# A nanobody against a Pontibacter receiver domain

A phenylalanine on a β-strand, flanked by helices bearing both nonpolar and charged side chains, marks the site considered here. The target is a response regulator receiver domain-containing protein from Pontibacter, and the binder is a nanobody.

Target sequence: MNKLTNILLVDDDPIANYVNKTLLEKIDGVEQVTTAPNGKVALQLLEQQTSPNNTPDLILLDINMPVMNGIEFMQAYKELAIEGKETIKVIILTTSNHPRDLACFTDLPIAGFLNKPLTSGKISGLLDEHFPA

Starting nanobody: QVKLQESGGGLVQPGESLTLSCAVSVRGAFVLVMGWYRQAPGKQREMVASIEKYEEPDYLDSVKGRFTVSRDNTKNTVKLQMNSLKPEDTAIYYCNAQILPNRRYDEYWGQGTQVTVSS

Here is the predicted structure of the unmutated complex.
């Protein structure tokens, strides 16, 4: 059963994190929305998981971040050995529908792309596709 | 390899309805935009309806309110519900998909399906 319980939101914009966390917390069944300001903190949070029950079901990943951007995160994430990794859905948050900007992700273990801003309608579409009832 | 398979065309009377369907067969690639174009004899191909994943559809002005596009992101299927058909809607309708395979943006087309609205 692909239930959405835990979300990791990776974005360097604290206003975006606050707004998006508030929106995501309204999803039925979601128990925790954790934020990370960059890819390095996101990797540290994933490496600290001691149980697959604490592993996020969904990672929402911004591309442009300081310290470790979304591309660098996905490259490191690809090699990361954690229990439950294969069930995690990674969705890239993008400001553009330009294929050249997205092409760098085709060899990386992502589930898809979603244009910012995050809205209730886009969340519903993502849930229908990746977390069907 | 990418395959687009259209269905649902045919001959109808004015005011009647048709549903076009297109299934996009793709492996290991992301289907970003799906849509429908049409081409009447002697005219340029024109966009009829376009739908990006999770976004609101775009329509040609002359079909707004009569045509509805939808997509099933799990099956990569796009449908065009065509209501209140007029003789000027007569054309070959082509399925279109914009797909991101192998780090390159590519646009793919179906073979086309004829829609004829008798006058």

Numbering runs sequentially along each chain rather than by an antibody scheme, and residues belong to the nanobody unless marked as the target's. All structures and effects below are predictions from a structural model, plausible but untested by experiment.

At the start, CDR1 lies against that phenylalanine, target F113. CDR2 reaches the helix carrying target K122 and E129, while CDR3 covers the helix around target A103. Each variant is built on the working design, the best obtained so far.

## The central strand and its flanking helices

The first variant is F30->L/L32->Y, in CDR1. F30 rests against target I110, G112 and F113, while L32 only grazes target L102 and F113. Predicted affinity falls sharply, and the model finds no reliable binding arrangement. Losing the flat ring at 30 or adding bulk at 32 could each disturb the fit against the strand.

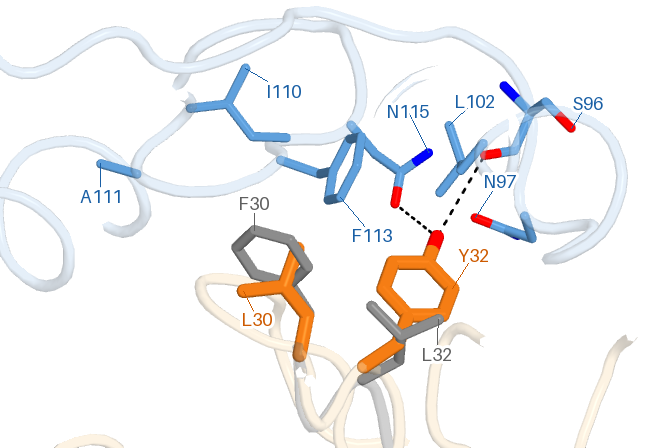
F30->L/L32->Y near target L102, I110 and F113, with old side chains in gray, new ones in orange and target residues in blue. The close-ups each come from a single predicted structure, whose polar contacts are dashed; only those that persist from model to model count as bonds in the text.

In E56->I/R103->G, the CDR2 glutamate has no lasting target contact, and the CDR3 arginine just brushes target A103 and T106. The pair is predicted to be very damaging, leaving the nanobody's placement uncertain. Such sparse contacts do not explain the loss, although glycine may loosen CDR3.

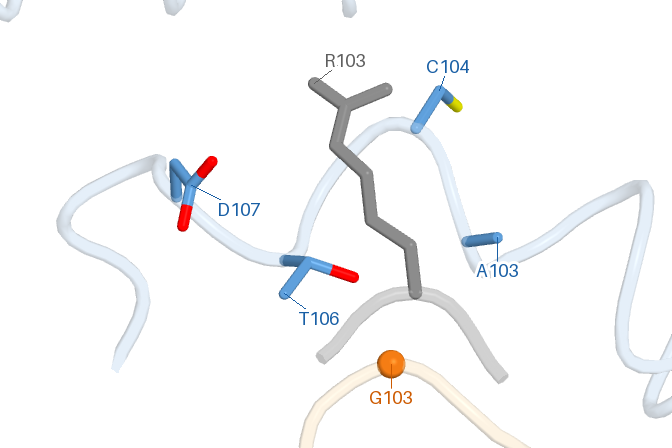
R103->G beside target A103, T106 and D107.

Y54->H/E55->R alters CDR2. Y54 lies against target L114, K122, G125 and L126 and hydrogen-bonds to target E129. E55 forms a hydrogen bond with target N115 and a salt bridge with target K122. The variant is expected to reduce affinity greatly, and no dependable complex emerges. Histidine probably covers less of the helix, and arginine would bring a positive charge near the target lysine.

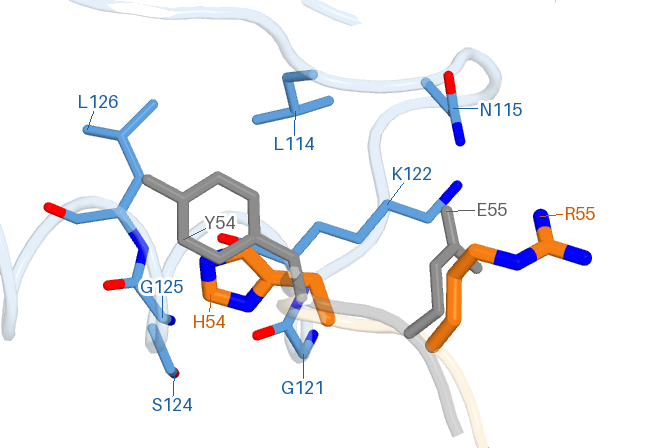
Y54->H/E55->R laid onto the earlier design's pose, near target L114, N115, K122 and L126.

A29->G/L32->M replaces an alanine with no persistent contact and the leucine that skims target L102 and F113. Predicted affinity rises, and this becomes the working design. M32 now packs against target F113, F30 gains contact with target A111, and G29 remains unengaged. Flexible methionine plausibly reaches the target ring better than branched leucine, though glycine may also help the loop settle.

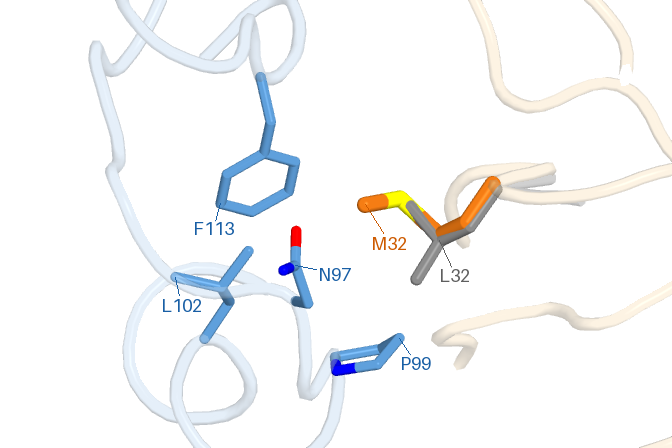
L32->M beside target P99, L102 and F113.

M32->Y/L100->I changes two neighbors of target F113, of which L100 also contacts target P99, L102, A103 and T106. Predicted affinity drops steeply, with no well-defined complex. Both variants with tyrosine at 32 have fared badly, suggesting that a rigid ring fits poorly there. Isoleucine's branch near the backbone may also hinder packing at 100.

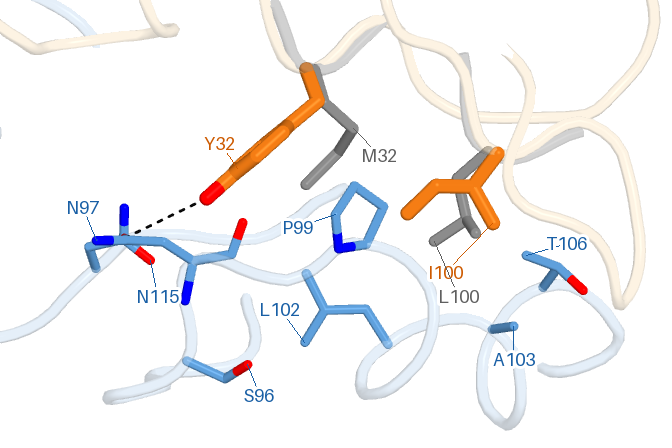
M32->Y/L100->I among target P99, L102, A103 and T106.

F30->Y/Y105->W enlarges two aromatic residues. F30 at this stage spans target T106 and I110 through F113, and Y105 leans on target P99 and R100. The change is predicted to be strongly damaging. Y30 hydrogen-bonds to the backbone of target F113 but packs only against target G112 and F113, while W105 retains only target P99. The new bond apparently does not repay the lost packing.

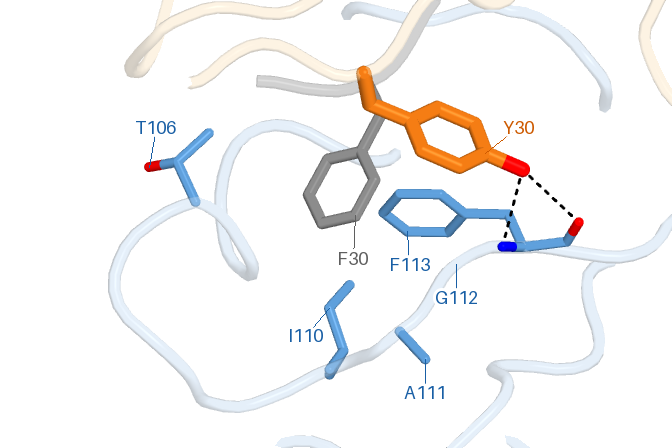
F30->Y beside target T106, I110, A111, G112 and F113.

## The charged edges and the helix under CDR3

Y54->Q/R103->H replaces the tyrosine lying over target G125 and L126 and the arginine, which in the working design forms a salt bridge with target D107. A large fall in affinity is predicted, and the nanobody cannot be placed with confidence. Glutamine lacks the ring's broad surface, and histidine is shorter than arginine and mostly neutral, so both sides of the interface may suffer.

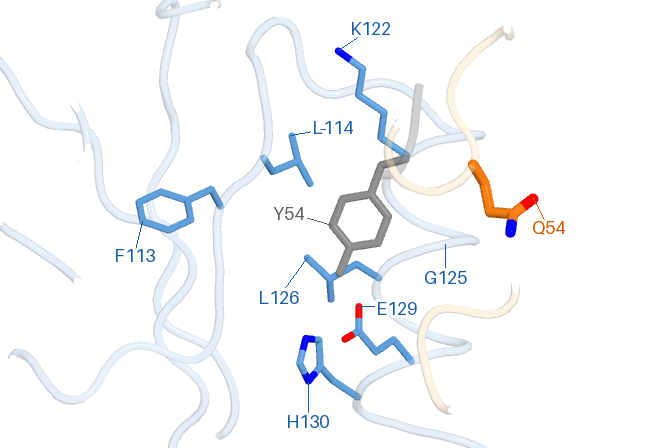
Y54->Q laid onto the earlier design's pose, near target L114, K122, L126 and E129.

E55->D/P101->A shortens the acid that pairs with target N115 and K122 and removes a proline that lightly touches target T106. The variant is expected to enhance affinity, and both substitutions are carried forward. D55 and A101 keep their predecessors' contacts. Elsewhere, R103 adds packing against target D107 and Y105 gains a backbone hydrogen bond with target R100, while F30 loses target A111. The benefit may come from small loop adjustments, but cannot be assigned to either substitution alone.

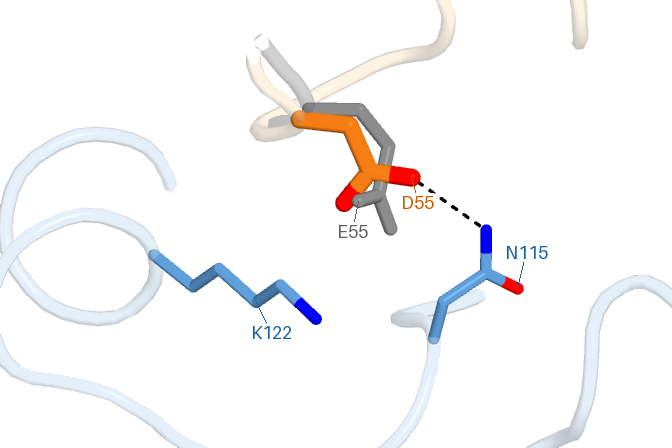
E55->D with target N115 and K122.

L100->Y/R103->I lies within CDR3. L100 nestles among target L102, A103, T106 and F113, while R103 has a backbone hydrogen bond with target T106 as well as its salt bridge to target D107. Predicted affinity falls far, and no trustworthy bound structure results. Tyrosine may be too large for the leucine's niche, and isoleucine cannot pair with an acid.

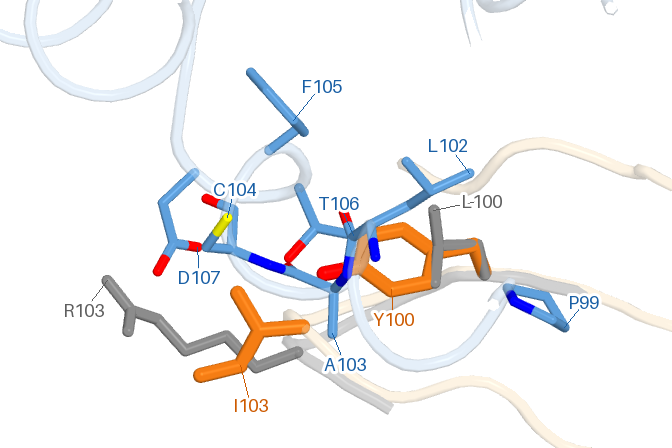
L100->Y/R103->I laid onto the earlier design's pose, near target L102, A103, T106 and D107.

N102->Y/R104->P changes the residues on either side of R103, which make only glancing contact with target T106 and A103, respectively. It is expected to reduce affinity substantially. Y102 finds no steady partner, and P104 meets target R100. R103, though unchanged, loses its hold on target T106 and D107. Proline may reshape the loop, illustrating how a residue with little contact could matter by positioning its neighbor.

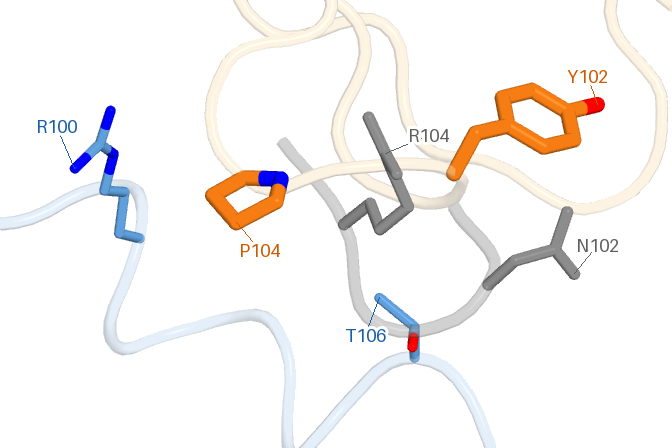
N102->Y/R104->P with target R100 and T106.

D55->E/L100->M restores the longer acid beside target N115 and K122 and replaces the leucine between target A103 and F113. The pair is predicted to be tolerated, with affinity about unchanged, and the working design stays as it is. E55 keeps the same polar bonds, M100 adds target P99 to the leucine's contacts, and F30 gains target T106 and A111. Methionine seems a workable match for this niche, but the extra contacts bring no evident net gain.

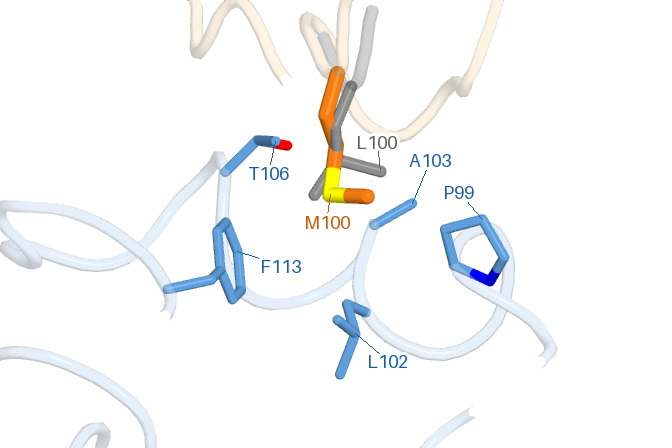
L100->M among target P99, L102, A103, T106 and F113.

## The CDR2 turn and the surrounding loops

K53->G/E56->P replaces a lysine that forms a salt bridge with target E129 and a glutamate without a stable partner. The variant is predicted to be advantageous and becomes the working design. Neither new residue contacts the target steadily. However, D55 now packs against target N115 and framework N73 hydrogen-bonds to target E129, while Y105 loses its backbone bond with target R100. Glycine permits unusual backbone angles and proline restricts motion, so together they may favor a turn whose fit outweighs the lost salt bridge.

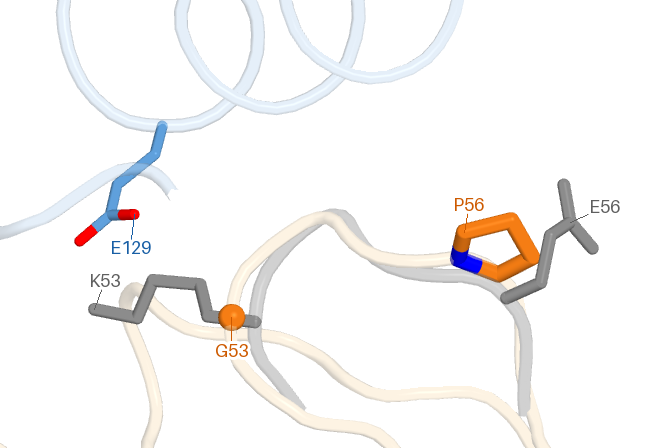
K53->G/E56->P with target E129.

In Y54->R/R103->V, the tyrosine being replaced now hydrogen-bonds to target H130 as well as E129, and the arginine still engages target T106 and D107. Predicted affinity falls heavily, with no convincing placement of the nanobody. Arginine at 54 probably suits neither the nonpolar patch nor nearby target K122, and valine at 103 offers no charge.

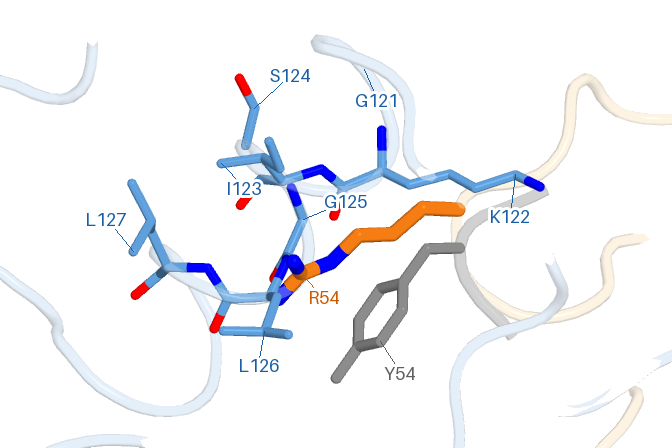
Y54->R laid onto the earlier design's pose, near target K122, G125 and L126.

Y54->F/A101->L removes the hydroxyl directed at target E129 and H130 and enlarges an alanine that grazes target T106. It is predicted to be highly damaging. F54 preserves the ring's packing and rests against target E129, but the hydrogen bonds are gone. L101 still scarcely reaches target T106, which F30 now contacts. The missing hydroxyl is the likeliest cause, although an effect of leucine on CDR3 cannot be excluded.

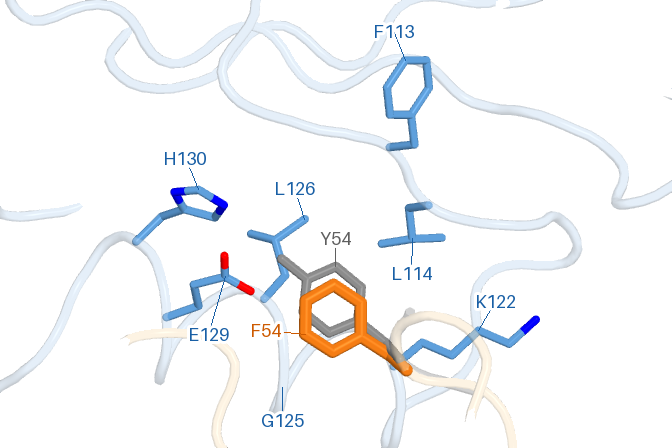
Y54->F among target L114, K122, L126, E129 and H130.

D55->E/R103->G lengthens the acid contacting target N115 and K122 and removes the side chain paired with target D107. A large reduction in affinity is expected. G103 merely brushes target A103 and T106, and E55 keeps target K122 but loses target N115. The hydrogen bonds from E52 to target N115 and from Y54 and N73 to target E129 also vanish, as Y54 gains packing against target I91, F113 and E129. Because E55 was tolerated earlier, glycine is the stronger suspect, though the altered CDR2 turn may now accommodate glutamate less well.

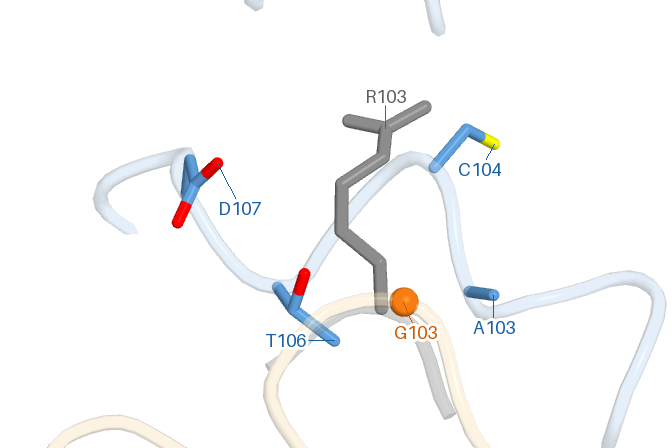
R103->G near target A103, C104, T106 and D107.

M32->F/Y105->V replaces the methionine against target F113 and the tyrosine over target P99 and R100. Predicted affinity falls markedly. F32 contacts target P99 and L102 instead of F113, while V105 keeps the tyrosine's partners with a smaller surface. The result again suggests that rings are ill suited to position 32, though thinner packing at 105 may contribute.

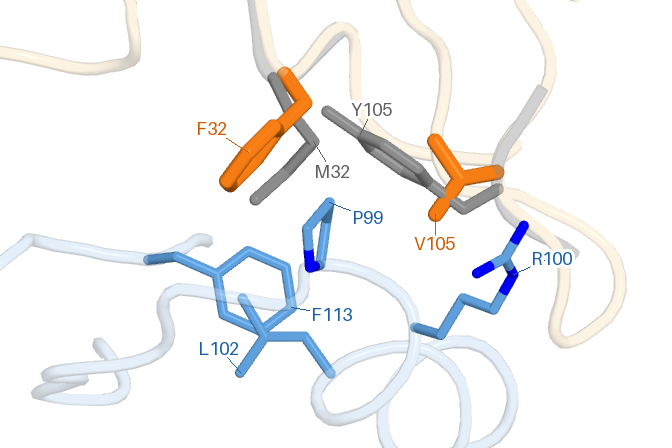
M32->F/Y105->V with target P99, R100, L102 and F113.

## The interface as a whole

The best design overall carries A29->G/L32->M/K53->G/E55->D/E56->P/P101->A. Its predicted affinity is far above that of the starting nanobody, and its interface is modelled with confidence.

Final nanobody: QVKLQESGGGLVQPGESLTLSCAVSVRGGFVMVMGWYRQAPGKQREMVASIEGYDPPDYLDSVKGRFTVSRDNTKNTVKLQMNSLKPEDTAIYYCNAQILANRRYDEYWGQGTQVTVSS

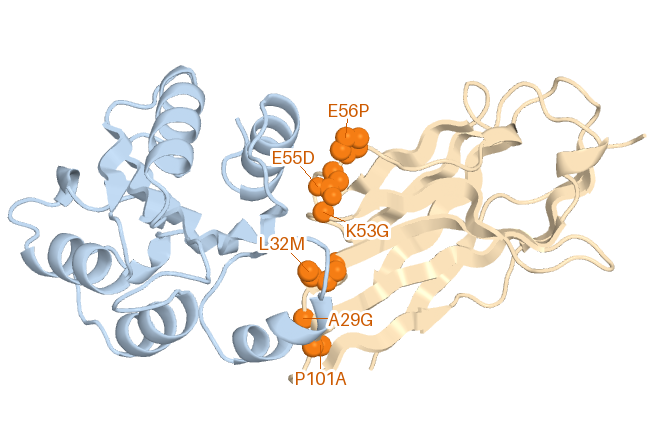
The whole final complex, with the target in pale blue, the nanobody in pale orange and side chains that differ from the start as orange spheres.

The predictions favor a nonpolar center around target F113, with phenylalanine at 30, flexible methionine at 32, and leucine or methionine at 100. On one side, they favor tyrosine at 54, whose ring packs against the helix while its hydroxyl reaches target E129 and H130. An acid at 55, aspartate in the best design, serves target N115 and K122, with E52 and N73 adding hydrogen bonds nearby. On the other side, R103 pairs with target D107 and Y105 covers target P99 and R100.

Because substitutions come in pairs, these individual preferences remain inferences. The predictions argue against rings at 32 or 100, a positive charge at 55, replacement of F30, Y54, R103 or Y105, and neighboring changes that displace R103. They favor keeping those anchors while adjusting side-chain reach at 32 and 55 and loop shape at 29, 53, 56 and 101.